Mutations at the interface of a nanobody with an archaeal MoaD/ThiS family protein

A loop tyrosine marks the site studied here on a MoaD/ThiS family protein from a Nitrososphaeria archaeon. The site also takes in charged helix residues and a largely nonpolar stretch near the C terminus.

Target sequence: MQVLIGLLSRQDFLYGVAIIRGGLGGAYPLITVKTRYYAYLREVTGLREEEIALEEGSTVADLVEKLVKRYGEPLRRYILTEDMELRPNIAVAVNGVKVSEEPLRKTLREGDTVVILPPISGGT

Starting nanobody (VHH) sequence: EVQLLESGGGLVQPGGSLRLSCAASGRTFNIINMAWFRQAPGKERELVSEIDFGGSTYYADSVKGRFTISRDNSKNTLYLQMNSLKPEDTAVYYCNAEQLAGLRLVEYWGQGTLVTVSS

Nothing is measured in the laboratory: the structures are predicted, and each effect is judged by how the prediction scores the interface. Numbering is sequential along each chain and follows no antibody scheme.

In the starting model, binder Asn33, Glu50 and Glu98 surround that tyrosine, target Tyr38, while the CDR3 backbone hydrogen-bonds to the backbone of target Gly96 and Lys98. Each candidate is made by mutating the incumbent, the best binder so far, and is compared with it.

(1) Glu50→Asp/Leu103→Val. In CDR2, Glu50 lies against target Tyr38 and Ala39, hydrogen-bonds to the Ala39 backbone and forms a salt bridge with Arg42. In CDR3, Leu103 rests on target Lys98 and shares a backbone hydrogen bond with it. The candidate comes out ahead in the prediction and becomes the incumbent. Asp50 leaves target Tyr38 and Ala39 and pairs with both Arg42 and Arg48, while Val103 keeps the leucine's contacts. Binder Asn33 gains a hydrogen bond to target Arg42, and framework Leu47 meets target Arg48. The shorter acid probably fits better between the arginines, although neither mutation is tested alone.

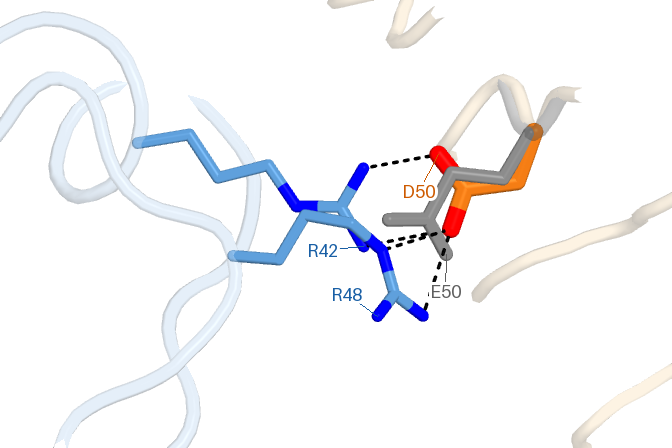
Glu50→Asp with target Arg42 and Arg48, the old binder overlaid on the new pose, showing the old side chain in gray, the new one in orange and target residues in blue. Only one of the repeated predictions is pictured each time, with dashes for its possible hydrogen bonds; the description keeps to bonds found in a majority of the models.

(2) Asp50→Glu/Arg104→Lys. Asp50 bridges target Arg42 and Arg48, whereas Arg104 in CDR3 only grazes target Gly96 and Val97. Computed binding goes down, and the incumbent stays. The pose shifts, and Glu50 returns to its original contacts at the expense of target Arg48. Lys104 remains marginal. Because Val103 is still present, the result supports the inference that the length of the acid at position 50 matters.

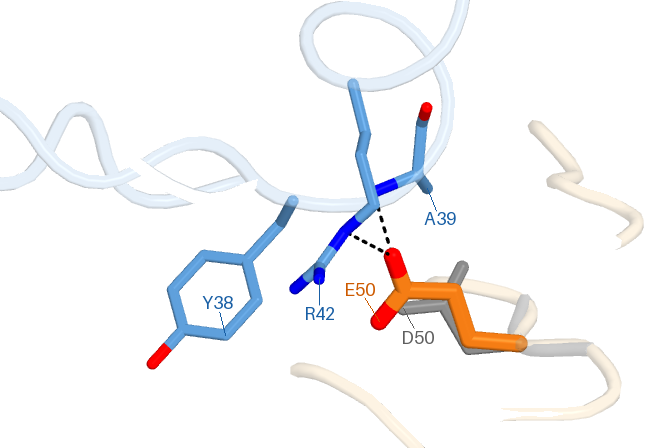
Asp50→Glu with target Tyr38, Ala39 and Arg42, the old binder overlaid on the new pose.

(3) Asn33→Leu/Ser56→Phe. Asn33 in CDR1 contacts target Tyr38 and hydrogen-bonds to target Arg42, which Ser56 in CDR2 also touches. The pair is predicted to improve binding and is carried forward. Leu33 stays on target Tyr38 without the hydrogen bond, Phe56 spreads across target Ala39, Tyr40, Arg42 and Glu43, and binder Phe53 now reaches Tyr38 too. Broader nonpolar packing plausibly outweighs the lost polar contact, but each mutation's share is unknown.

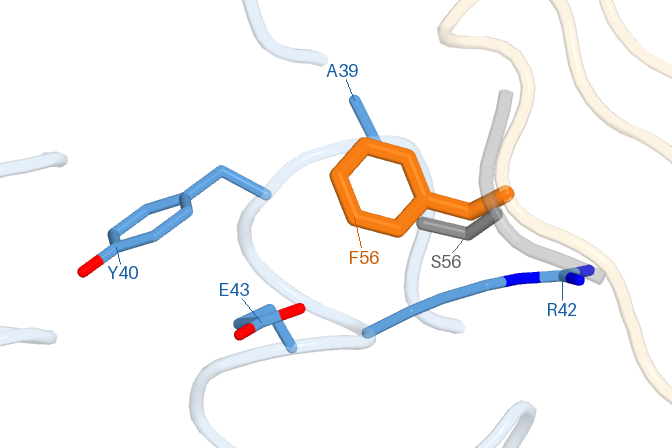
Ser56→Phe with target Ala39, Tyr40, Arg42 and Glu43.

(4) Phe29→Met. This CDR1 phenylalanine has no consistent partner on the target. Computed binding is essentially unchanged, so the mutation is not kept. Met29 reaches target Thr124, the last residue of the chain, where a contact may be too mobile to add much.

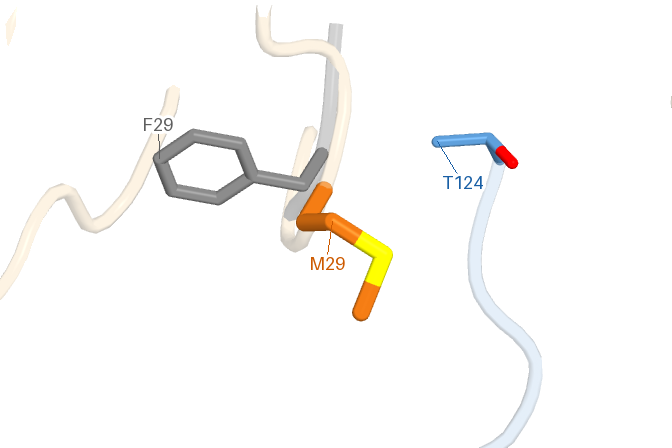
Phe29→Met with target Thr124.

(5) Phe53→Leu/Tyr58→Arg. In CDR2, Phe53 nestles among target Tyr38, Ala39, Pro118, Pro119 and Ile120, and Tyr58 leans on target Arg48. By the score, the candidate is far inferior and is dropped. The model cannot place the binder reliably, so new contacts cannot be read. Leucine may underfill the space the ring occupied, and arginine would bring positive charge near target Arg48; either could be responsible.

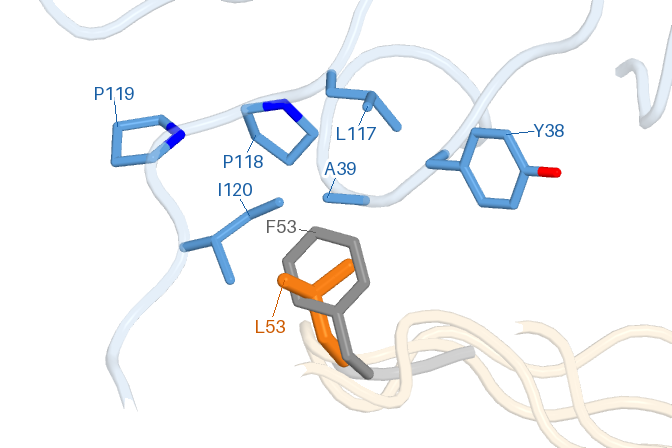
Phe53→Leu with target Tyr38, Ala39, Leu117, Pro118, Pro119 and Ile120.

(6) Asp50→Asn/Glu98→Phe. Asp50 pairs with target Arg42 and Arg48. Binder Glu98, in CDR3, forms a salt bridge with target Arg36 and a hydrogen bond to Tyr38. The mutations are predicted to impair binding severely and are discarded. No dependable pose emerges. Both remove a negative charge facing arginine, which probably leaves this basic surface poorly complemented.

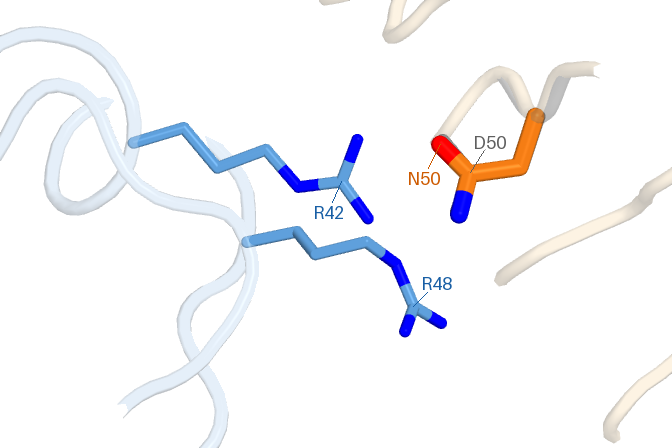
Asp50→Asn with target Arg42 and Arg48, the candidate overlaid on the earlier design's pose.

(7) Phe56→Trp/Val103→Tyr. Phe56 covers target Ala39, Tyr40, Arg42 and Glu43, while Val103 holds target Lys98 by packing and a backbone hydrogen bond. This candidate comes out behind in the prediction and is set aside. Trp56 retains only target Ala39 and Tyr40, Tyr103 keeps only the backbone bond, and binder Phe53 loses target Tyr38. The larger side chains appear to match these surfaces less closely.

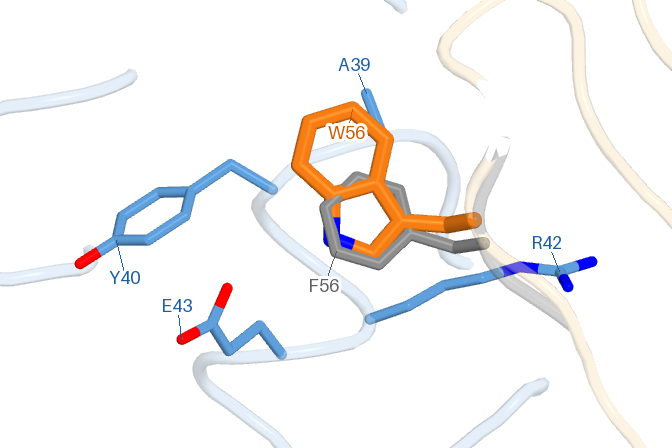
Phe56→Trp with target Ala39, Tyr40, Arg42 and Glu43.

(8) Arg104→His. The arginine makes only glancing contact with target Gly96 and Val97. The prediction puts the candidate about level with the incumbent, which is retained. His104 is just as peripheral, suggesting that this side chain contributes little and that the decline in candidate 2 comes mainly from Glu50.

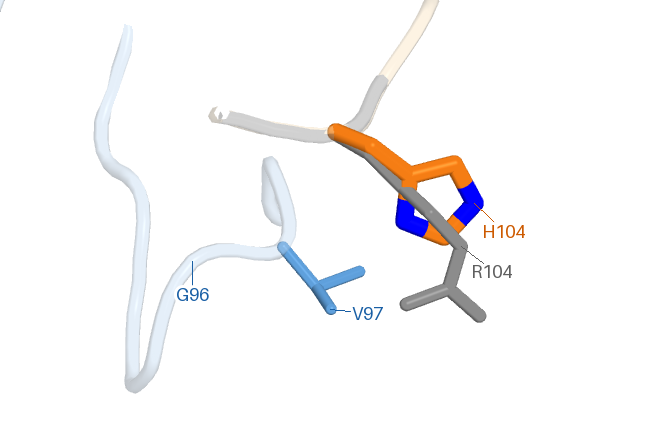
Arg104→His with target Gly96 and Val97.

(9) Thr57→Asp/Gly102→Arg. Thr57 in CDR2 brushes target Arg42, and Gly102 in CDR3 scarcely reaches target Lys98. Computed binding goes down, and neither mutation is kept. Both new residues stay at the fringe, and binder Phe56 even gains a backbone hydrogen bond to target Arg42. The contacts do not explain the loss.

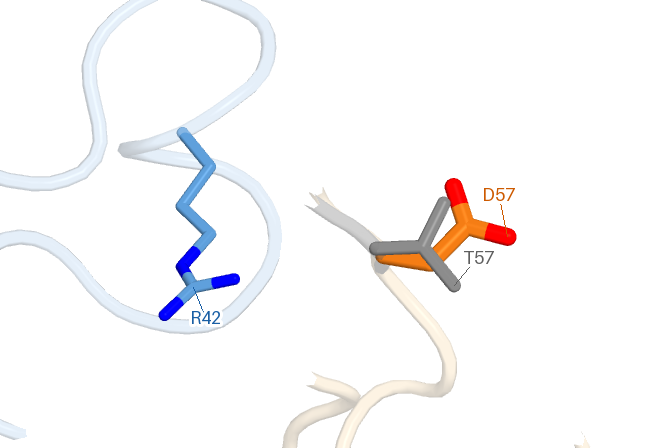
Thr57→Asp with target Arg42.

(10) Glu98→Asp. The binder's glutamate links a salt bridge with target Arg36 to a hydrogen bond with target Tyr38. The candidate falls far behind in the prediction, so Glu98 stays. Asp98 preserves the salt bridge but loses the hydrogen bond. Charge alone is therefore insufficient here, and the extra methylene of glutamate probably supplies the reach needed for the tyrosine.

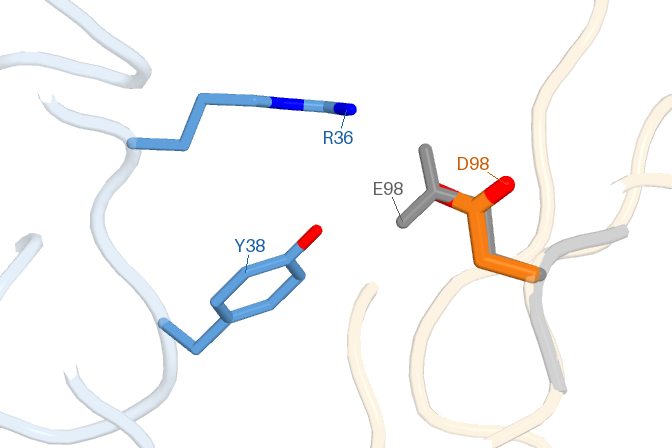
Glu98→Asp with target Arg36 and Tyr38.

(11) Leu105→Ile. In CDR3, Leu105 sits against target Gly96 and Val115 and shares a backbone hydrogen bond with Gly96. The candidate is superior by the score and takes over as incumbent. Ile105 has the same partners, so the contacts leave the gain unexplained. Its β-branched side chain may favor the extended backbone that pairs with the target.

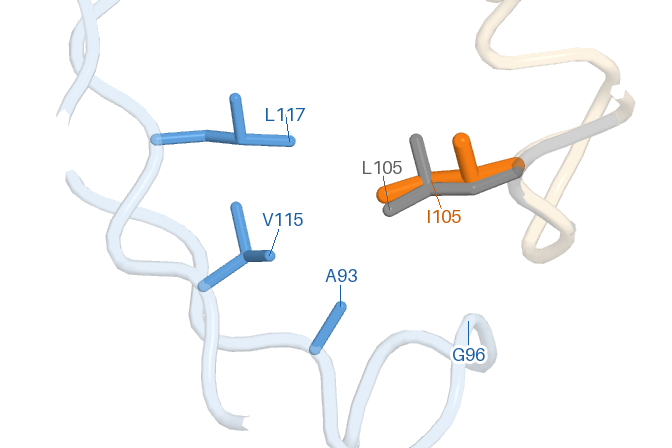
Leu105→Ile with target Ala93, Gly96, Val115 and Leu117.

(12) Leu33→Pro/Asp50→Ala. Leu33 rests on target Tyr38, and Asp50 engages target Arg42 and Arg48. Computed binding drops steeply, leaving the incumbent in place. The binder's position becomes uncertain. Alanine cannot form salt bridges, and proline may distort the backbone beside the target tyrosine, but these effects cannot be separated.

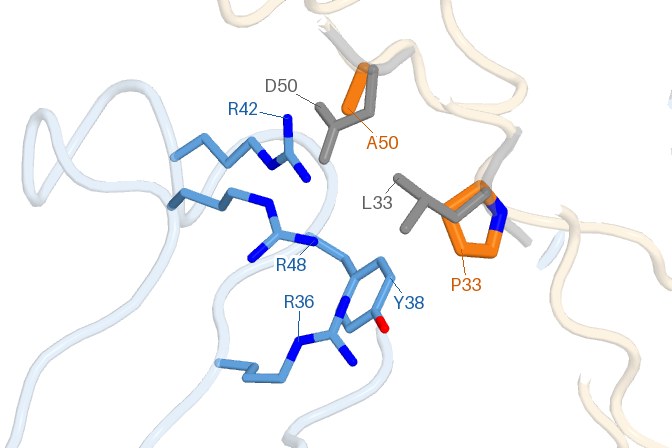
Leu33→Pro/Asp50→Ala with target Arg36, Tyr38, Arg42 and Arg48, the candidate overlaid on the earlier design's pose.

(13) Ile32→Met/Ile105→Gly. Ile32 in CDR1 touches target Tyr38 and Ile120. Ile105 lies on target Gly96 and Val115, its backbone bonded to Gly96. Together the mutations are predicted to impair binding greatly, and both are rejected. The model settles on no reliable arrangement. Glycine removes side-chain packing and may loosen CDR3, while flexible methionine may fit less snugly than isoleucine.

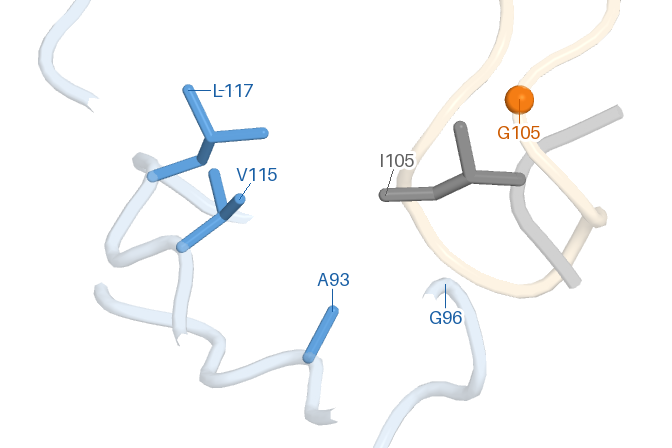
Ile105→Gly with target Ala93, Gly96, Val115 and Leu117.

(14) Ile32→Tyr. The isoleucine spans target Tyr38 and Ile120. Its replacement is far inferior by the score and is not adopted. Tyr32 lies on target Leu117, Pro118 and Ile120 in a shifted pose. Binder Asp50 loses its salt bridge to target Arg48, and binder Asp52 loses its hydrogen bond to the target Ala39 backbone. The bulky ring seems to displace the binder, with new packing failing to repay the lost polar contacts.

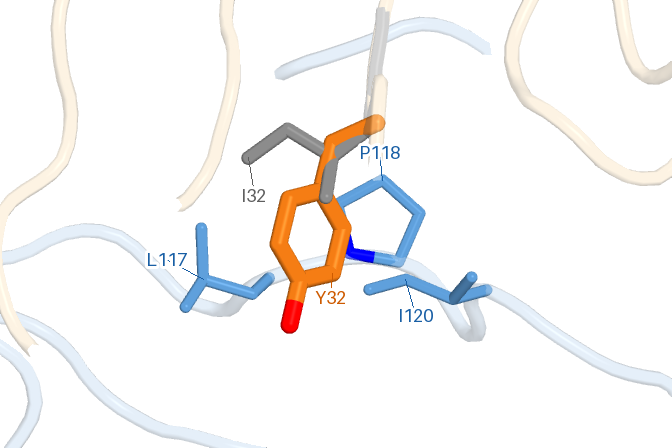
Ile32→Tyr with target Leu117, Pro118 and Ile120, the old binder overlaid on the new pose.

(15) Asp50→Glu/Glu98→Arg. Asp50 pairs with target Arg42 and Arg48, and binder Glu98 with target Arg36 and Tyr38. The prediction places this candidate far behind, and the incumbent stands. In a shifted pose, Glu50 again contacts target Tyr38, Ala39 and Arg42 but not Arg48. Arg98 lies against target Tyr38 without the former salt bridge or hydrogen bond. Charge reversal near target Arg36 probably compounds the cost of the longer acid.

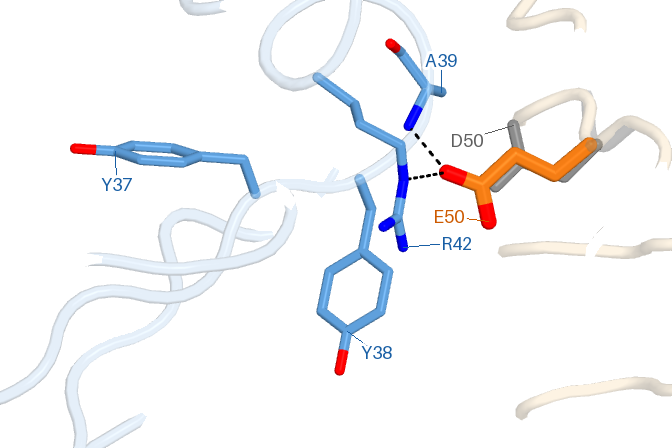
Asp50→Glu with target Tyr37, Tyr38, Ala39 and Arg42, the old binder overlaid on the new pose.

The best design overall is candidate 11, carrying Asn33→Leu/Glu50→Asp/Ser56→Phe/Leu103→Val/Leu105→Ile. It comes out far ahead of the starting nanobody in the prediction, and its interface is modelled with confidence.

Final sequence: EVQLLESGGGLVQPGGSLRLSCAASGRTFNIILMAWFRQAPGKERELVSDIDFGGFTYYADSVKGRFTISRDNSKNTLYLQMNSLKPEDTAVYYCNAEQLAGVRIVEYWGQGTLVTVSS

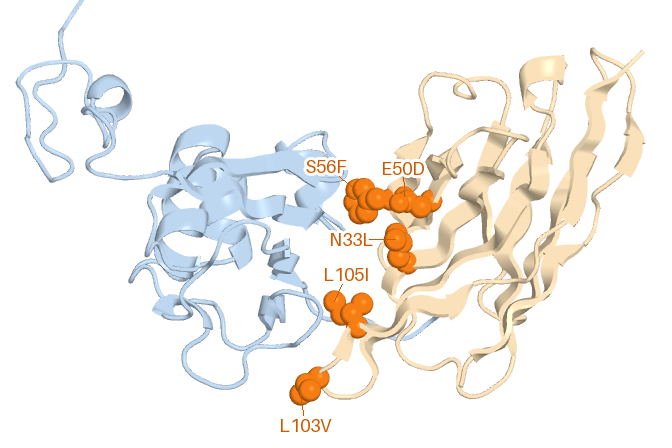
The final complex, with the target in pale blue, the binder in pale orange and side chains that differ from the start as orange spheres.

Against this target, the predictions favor acids of the appropriate length opposite the arginines. Binder Asp50 serves target Arg42 and Arg48, binder Asp52 engages target Arg42 and the Ala39 backbone, and the longer binder Glu98 reaches both target Arg36 and Tyr38.

They also favor closely fitted nonpolar packing, with binder Ile32, Leu33 and Phe53 around target Tyr38 and binder Phe56 across the neighboring helix. In CDR3, β-branched Val103 and Ile105 suit the backbone pairing with target Lys98 and Gly96. Several of these preferences rest on paired mutations, and binder positions 29 and 104 appear tolerant.

The clearest changes to avoid in the binder are a shorter acid at 98 and a bulky ring at 32. Paired mutations also caution against losing the negative charge at 50 or 98, lengthening the acid at 50, shrinking 53 or 105, and enlarging 56 or 103.